# A nanobody against the HPr family phosphocarrier protein of Brevibacillus

Target sequence: MKKEISITMTRRLLPAQITQLVRDANRFDSYILIEANNRQINVKNPLSAMSFFPSIKGLTIVVRATGSDADQALGCLCPYFREEQQDGV

Starting nanobody, numbered sequentially: QVQLVESGGGLVQAGGSLRLSCTASGRTSSINDMAWFRQAPGKEREFLATVNRAATNTYYMDSVKGRFTISRDKGKNTVYLQMDSLKPEDTAVYYCTANLDPLNDELYWGQGTQVTVSS

The predicted pose of the binder on its target:
């Protein structure tokens, strides 16, 4: 099963958040890639994640999951990337 | 295959400094990022700092930024961690790591070097 979503990142992930993201990603069997700026990384690799996320603030990313648990993986990881809710006030 | 060997650990008093080294051997032309992690007794392994292949970009955990400096010889597969203003809380086994292909999840790890900071 192959799933992907596009997310516009309006916030910067802190180092501790990147660490937790990688930990959560490693709970799934799916192969999970994140793409931005013509770069792709496997989000399960902490070195790749730490070099990637600081460089992509304000960009749209594509998150791709391939595997039997792809839906569950995206559901777990997408909250890390979700555009902050805009207050209509 | 890549093998990593750390050196430079030891016993130091609080406020002191140590410099760790890590040398890669094997298929070292494929090494992309190199990094340092540590693991204190009873704790999970903690990322500290990373440096890219070109030695032009570094990234640090906030807890060590300003005290620790990662560096890498350009064109070589040796990475360093300069640790200044050491605290007892820095006592841990320090691990060198490397990745080869950003599209997979494999990391290569050294055996670790012990750093002990006495008060």
């Amino acid at each position: 099963m192959k799933k992907e979503i596009s997310i516009t990142m309006t916030r910067r992930l802190l180092p501790a958040q990147i660490t937790q993201l990688v930990r959560d990603a490693n709970r799934f069997d799916s192969y999970i890639l994140i793409e931005a700026n013509n770069r792709q990384i496997n989000v399960k690799n902490p070195l790749s994640a730490m070099s990637f996320f600081p460089s992509i603030k304000g960009l749209t990313i594509v998150v791709r999951a391939t595997g039997s648990d792809a839906d569950q993986a995206l559901g777990c990881l997408c909250p890390y990337f979700r555009e902050e809710q805009q207050d209509g006030v | 295959q890549v093998q990593l060997v750390e050196s430079g650990g030891g016993l130091v008093q609080a406020g002191g400094s140590l410099r760790l080294s890590c040398t890669a051997s094997g298929r070292t032309s494929s090494i992309n990022d190199m990094a340092w992690f540590r693991q204190a007794p009873g704790k999970e392994r903690e990322f500290l700092a990373t440096v890219n292949r070109a030695a032009t970009n570094t990234y640090y955990m906030d807890s060590v930024k300003g005290r620790f400096t990662i560096s890498r010889d350009k064109g070589k597969n040796t990475v360093y961690l300069q640790m200044d203003s050491l605290k007892p809380e820095d006592t841990a086994v320090y691990y060198c790591t490397a990745n080869l292909d950003p599209l997979n999840d494999e990391l290569y790890w050294g055996q670790g070097t012990q750093v002990t900071v006495s008060s």

All structures and changes in binding described here are computed predictions, not measurements.

## 1. Pro102→Leu and Leu103→Thr

This mutant ranks far lower than the starting nanobody, which remains the template. In the binder's CDR3, Pro102 makes a backbone hydrogen bond with target Asn42, while Leu103 packs against target Gln40 and forms backbone hydrogen bonds to target Tyr31 and Asn42. The mutant cannot be placed reliably, perhaps because losing a rigid ring and a hydrophobic side chain unsettles the loop.

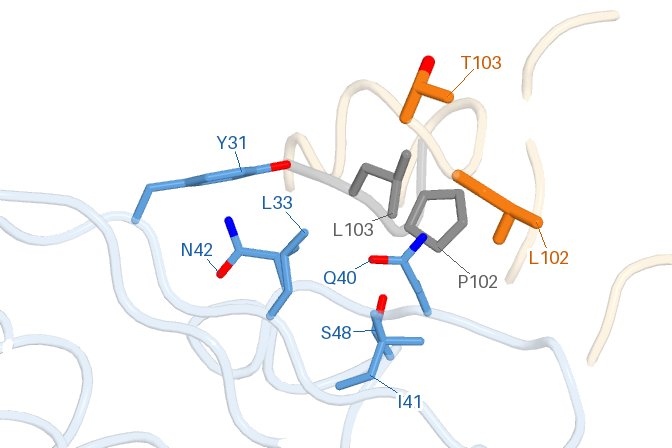
Pro102→Leu and Leu103→Thr on the template's pose near target Tyr31, Gln40 and Asn42, with old side chains gray, new ones orange and target residues blue. Throughout, dashed lines are the polar contacts of just the one model drawn; the text follows the consensus of the predictions, so the two can differ.

## 2. Ala98→Asp and Asp105→Trp

These replacements are predicted to be severely damaging, and the template stays. Ala98 grazes target Leu47, and Asp105 rests against target Lys44. No dependable pose emerges; the charge at 98 or the bulk at 105 could be responsible.

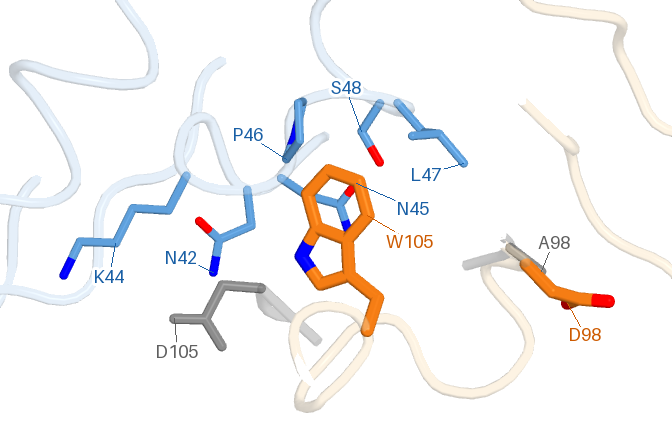
Ala98→Asp and Asp105→Trp on the template's pose near target Lys44 and Leu47.

## 3. Asp33→Glu and Asn99→Tyr

The mutant underperforms badly in silico and is dropped. Asp33 in CDR1 and Asn99 in CDR3 both touch target Leu47, and Asn99 hydrogen-bonds to target Ser48. Two longer side chains may crowd this spot, though the mutant's placement is too uncertain to tell.

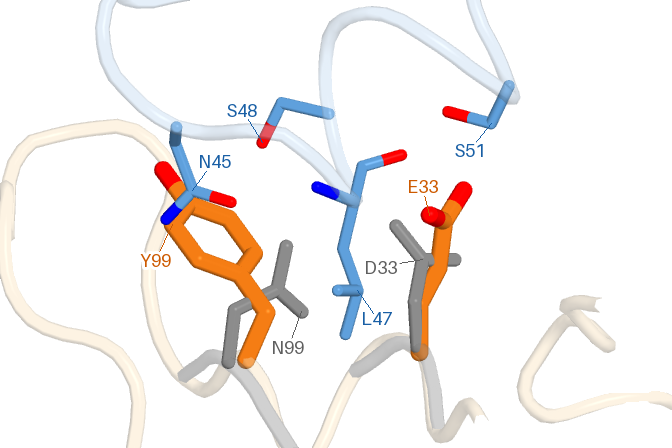
Asp33→Glu and Asn99→Tyr on the template's pose near target Leu47 and Ser48.

## 4. Asn99→Pro and Leu103→Gly

The pair is predicted to be strongly deleterious and is discarded. Proline cannot offer asparagine's side-chain hydrogen bonding to target Ser48, and glycine has no side chain to lay against target Gln40. Both also alter backbone flexibility, and no convincing complex results.

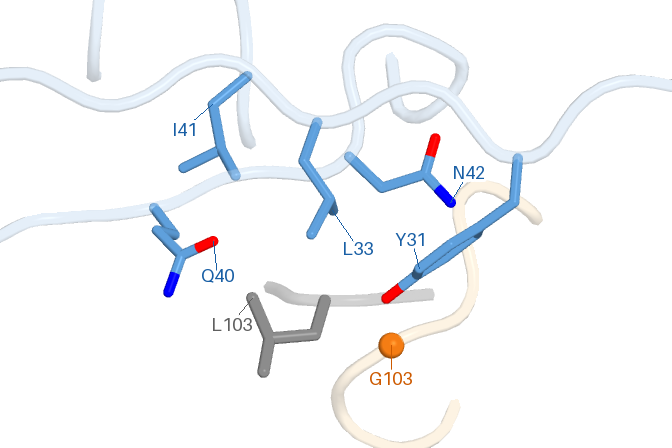
Leu103→Gly on the template's pose near target Tyr31, Gln40 and Asn42.

## 5. Met34→Trp and Pro102→Val

This mutant ranks lower, so the template holds. Position 34 in CDR1 only brushes target Leu47 with either side chain. Val102 keeps the backbone bond to target Asn42 and adds packing against target Ile41, so the contacts do not explain the decline.

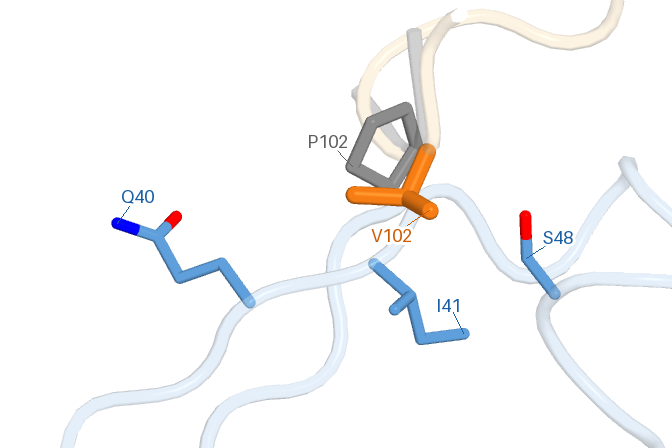
Pro102→Val near target Gln40, Ile41 and Ser48.

## 6. Thr97→Gln and Leu107→Phe

Together these are predicted to be very harmful, and neither is kept. At opposite ends of CDR3, Thr97 touches target Leu47 and Leu107 covers target Pro46 and Leu47. The mutant has no trustworthy pose, possibly because this hydrophobic patch leaves little room for larger side chains.

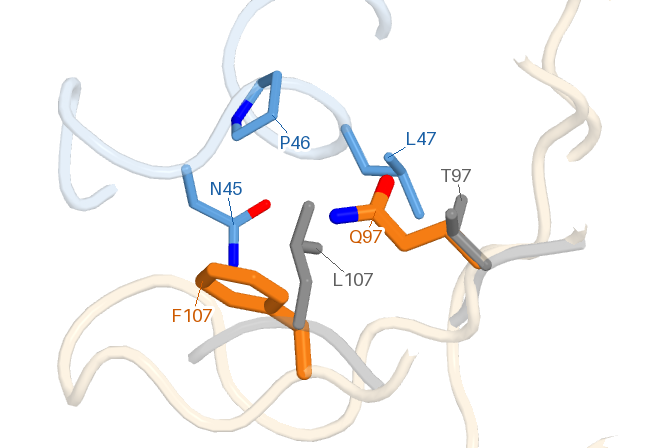
Thr97→Gln and Leu107→Phe on the template's pose near target Pro46 and Leu47.

## 7. Tyr59→Ser and Ala98→Tyr

The combination is predicted to be neutral, leaving the template in place. Tyr59 in CDR2 spans target Pro15, Ile18, Met50 and Pro54, whereas serine only skims the last two. Tyr98, like alanine, hardly reaches target Leu47. Either the ring at 59 matters less than its contacts suggest, or Tyr98 compensates.

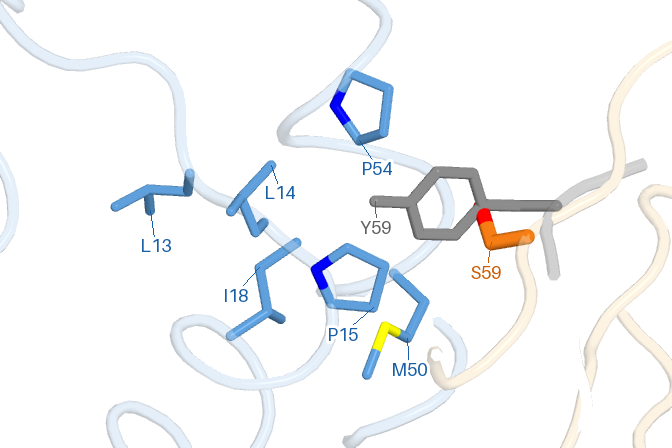
Tyr59→Ser near target Pro15, Ile18, Met50 and Pro54.

## 8. Asp33→Asn and Asn104→Asp

This mutant outperforms the template in silico and takes its place. Asn33 still touches target Leu47 and gains a hydrogen bond to target Ser51; a neutral amide may suit this partly hydrophobic site better than a carboxylate. Asp104 loses the backbone bond to target Asn45 in this model. Elsewhere, the binder's Tyr59 shifts from target Pro15 and Met50 toward Ser51. Neither replacement can be credited alone.

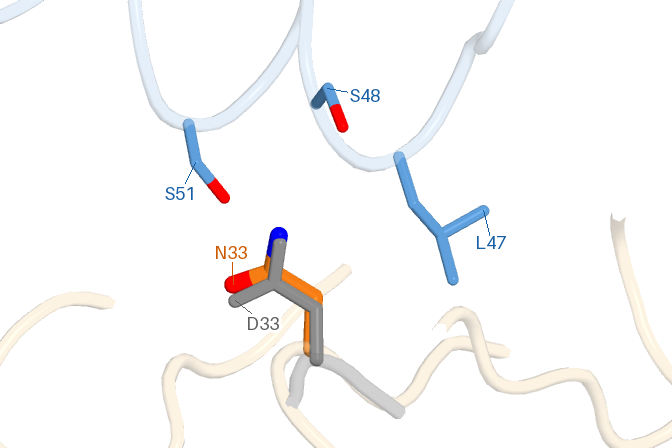
Asp33→Asn near target Leu47, Ser48 and Ser51.

## 9. Asn99→Leu and Asp105→Pro

The pair is predicted to be beneficial and becomes part of the template. Leu99 gives up the hydrogen bond to target Ser48 and packs against both it and Leu47. Pro105 has only glancing contact with target Lys44, where aspartate packed. Meanwhile the binder's Tyr59 settles onto target Pro15 and Ile18, and its Thr50 meets target Leu47. A better hydrophobic match at 99, a stiffer loop, or both could account for the gain.

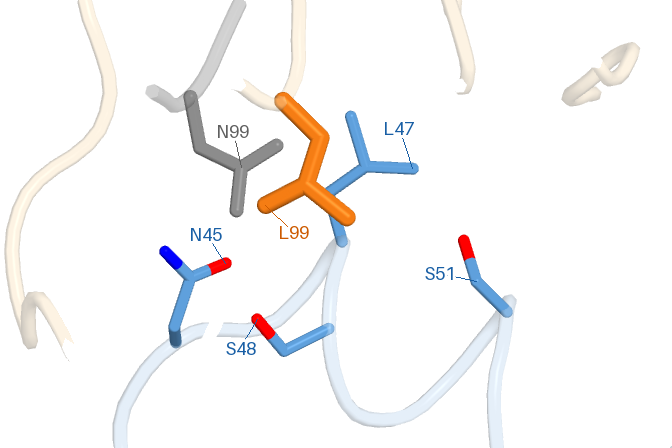
Asn99→Leu near target Asn45, Leu47 and Ser48.

## 10. Asn33→Thr

This replacement ranks far lower, and Asn33 stays. Threonine still touches target Leu47 but loses the hydrogen bond to target Ser51, and the binder's Thr50 also loses contact with that leucine. Because only one residue changes, this is good evidence that the amide matters, probably by reaching where threonine's shorter side chain cannot.

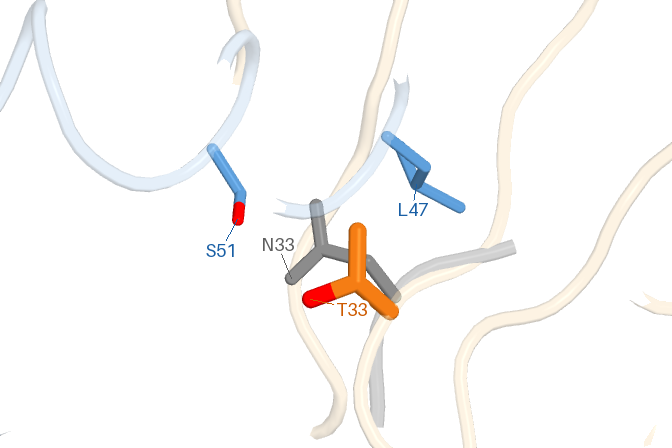
Asn33→Thr near target Leu47 and Ser51.

## 11. Leu103→His and Asp104→Ser

The mutant is predicted to be heavily damaging and is set aside. In the current template, Leu103 packs against target Gln40 and Ile41, and position 104 again has a backbone bond to target Asn45. No reliable pose is found; a polar ring may be a poor substitute for leucine here.

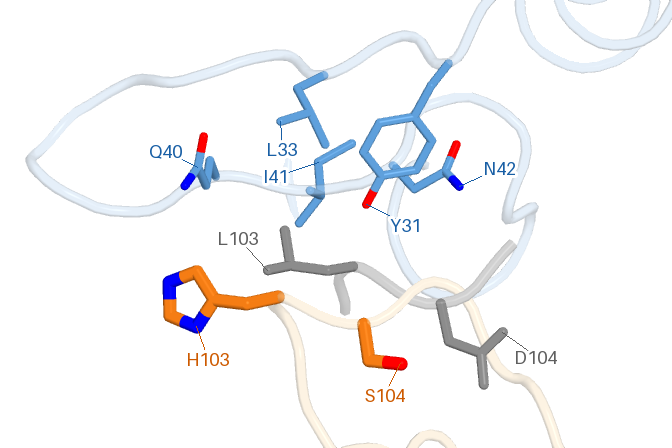
Leu103→His and Asp104→Ser near target Gln40, Ile41 and Asn42.

## 12. Tyr59→Trp and Pro105→Ala

This pair underperforms in silico and is not retained. Tryptophan covers the same target residues as tyrosine, and Ala105 is as peripheral as proline. The binder's Thr50 leaves target Leu47, but small gains appear elsewhere. The contacts give no clear reason, although alanine may loosen the loop.

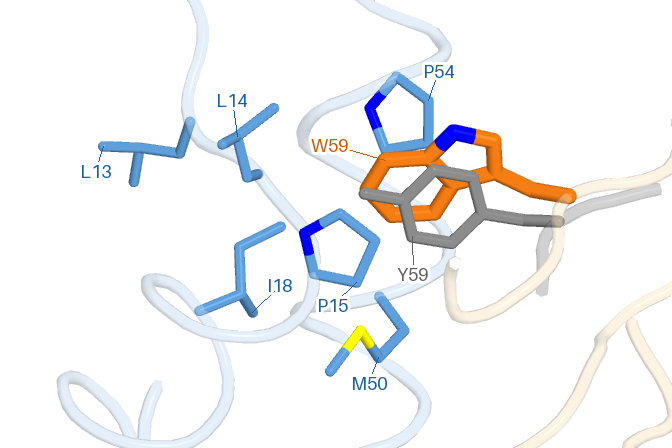
Tyr59→Trp near target Pro15, Ile18, Met50 and Pro54.

## 13. Leu99→Arg

Arginine is predicted to be highly deleterious, so Leu99 remains. Leucine fits against target Leu47 and Ser48, while the mutant has no credible pose. A long, charged side chain probably cannot be accommodated where the uncharged, more compact asparagine and leucine both fit.

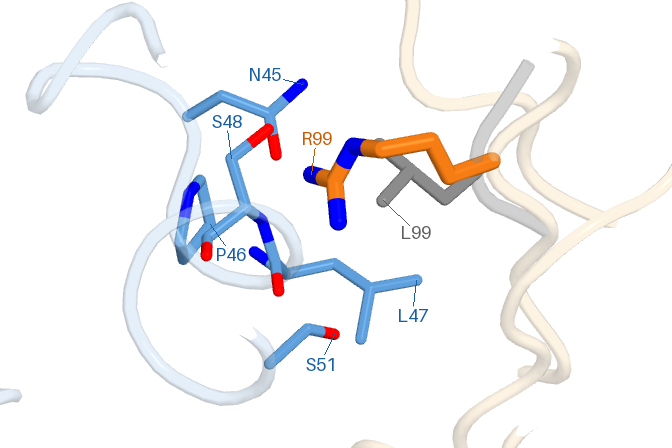
Leu99→Arg on the template's pose near target Leu47 and Ser48.

## 14. Pro102→Met and Leu107→Tyr

The mutant ranks far below the template and is rejected. Pro102 now has backbone bonds to target Asn42 and Ser48, and Leu107 lies across target Asn45, Pro46 and Leu47. The pose becomes uncertain, as with Phe107, suggesting that aromatic rings fit poorly there, though both came with a second replacement.

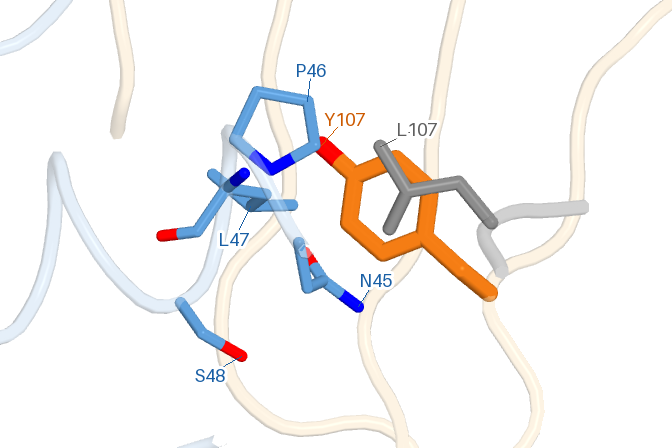
Leu107→Tyr on the template's pose near target Asn45, Pro46 and Leu47.

## 15. Ala98→Val

Valine is predicted to be advantageous, and this mutant becomes the template. Both side chains make only marginal contact with target Leu47, so no new interaction explains the gain. A β-branched residue might steady the strand leading into CDR3.

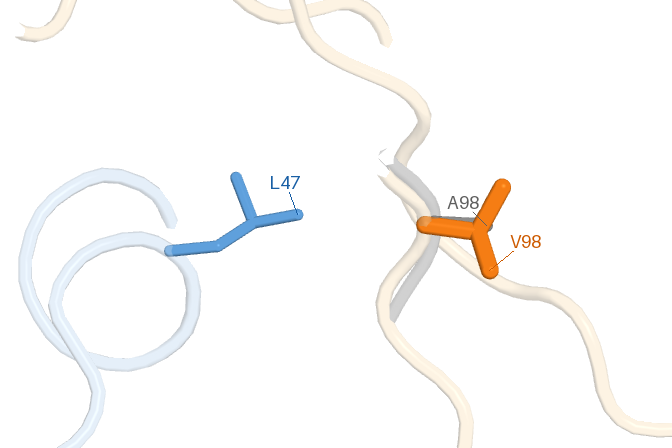
Ala98→Val near target Leu47.

## 16. Val98→Leu and Pro102→Leu

These replacements are predicted to be harmful, and the template is unchanged. Leu98 remains at the fringe of target Leu47. Leu102 reproduces proline's packing on target Ile41 and its backbone bonds to target Asn42 and Ser48. With contacts intact, the cost may lie in the binder's own conformation.

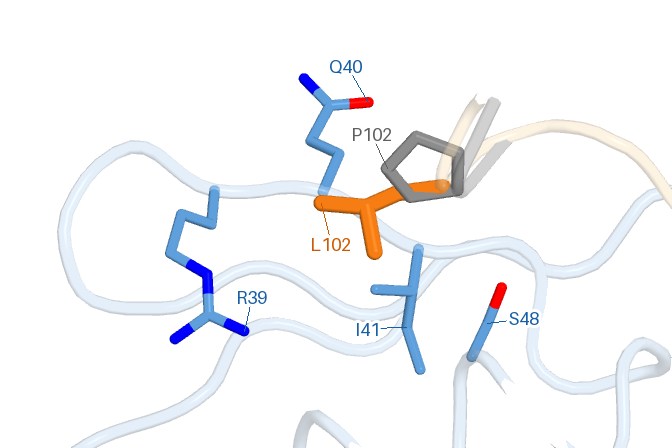
Pro102→Leu near target Gln40, Ile41 and Ser48.

## 17. Thr97→Tyr and Val98→Leu

The mutant underperforms by a wide margin in silico and is dropped. Both template residues only brush target Leu47, yet the mutant cannot be placed with confidence. Leu98 was compatible with a pose in the previous mutant, so suspicion falls mainly on the bulky Tyr97.

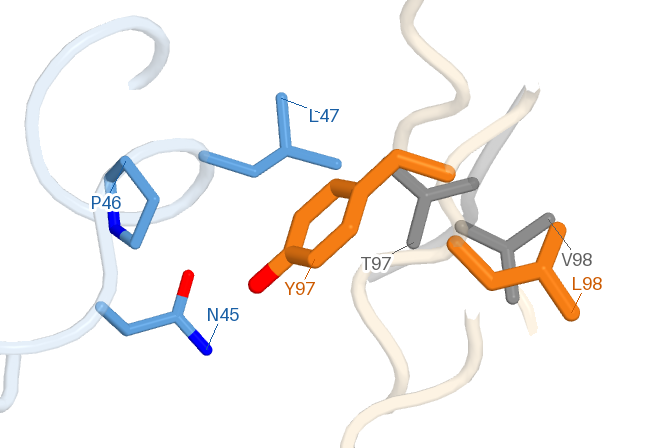
Thr97→Tyr and Val98→Leu on the template's pose near target Pro46 and Leu47.

## 18. Asp104→Ser and Glu106→Asp

The pair is predicted to be tolerated, without improving on the template, which stays. Both positions keep their bonds to target Asn45, which use the binder's backbone and so need no particular side chain. The binder's Leu103 adds a backbone bond to target Tyr31. Tolerance of Ser104 points to His103 as the likelier problem in mutant 11.

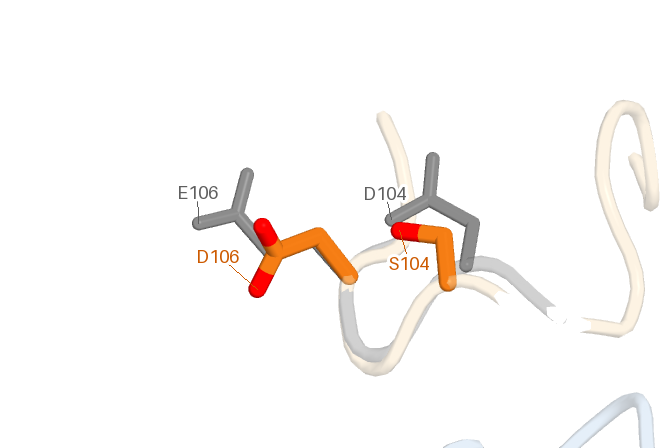
Asp104→Ser and Glu106→Asp, with no target residue near enough to be drawn.

## 19. Asp101→Glu and Leu103→Ala

This mutant ranks far lower and is not adopted. Asp101 has no steady contact with the target, while alanine removes most of the side chain that Leu103 sets against target Gln40 and Ile41. As in every mutant lacking Leu103, no secure pose emerges.

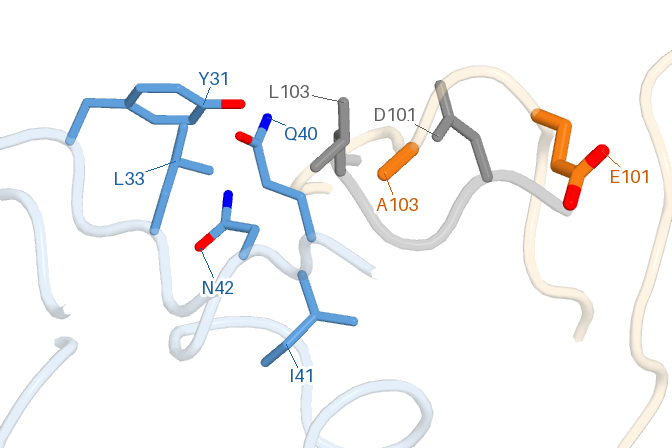
Asp101→Glu and Leu103→Ala near target Gln40, Ile41 and Asn42.

## What the target wants from a binder

The best design is mutant 15, which carries Asp33→Asn, Ala98→Val, Asn99→Leu, Asn104→Asp and Asp105→Pro. It ranks far higher than the starting nanobody, and its interface is predicted with confidence.

Final sequence: QVQLVESGGGLVQAGGSLRLSCTASGRTSSINNMAWFRQAPGKEREFLATVNRAATNTYYMDSVKGRFTISRDKGKNTVYLQMDSLKPEDTAVYYCTVLLDPLDPELYWGQGTQVTVSS

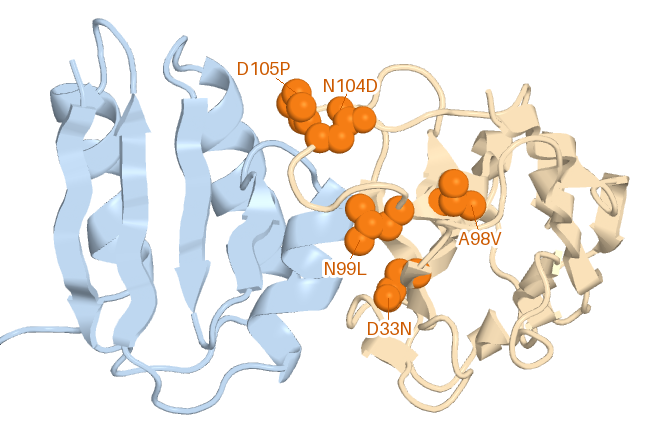
The final complex, with the target pale blue, the binder pale orange and side chains that differ from the start as orange spheres.

The predictions favor close, mostly aliphatic packing around target Pro46 and Leu47, supplied by the binder's Ala35, Phe37, Thr50, Leu99 and Leu107. Beside this patch, they favor an amide at binder position 33 that reaches target Ser51.

Along target Gln40 to Asn45, the models favor a CDR3 shaped for backbone hydrogen bonding. Pro102 and Leu103 appear worth keeping, although each was only replaced in pairs. Val98 is predicted to help, Pro105 may, and positions 104 and 106 accept the short polar side chains tried.

The binder's Tyr59 covers target Pro15, Ile18, Met50 and Pro54, but may be dispensable. Its framework adds untested contacts, including Phe47 on target Met50 and a salt bridge from Glu44 to target Arg23.

The predictions argue against arginine at binder position 99 and threonine at 33. Less certainly, they disfavor larger side chains at 97, aromatic rings at 99 or 107, and small or polar substitutes for Leu103.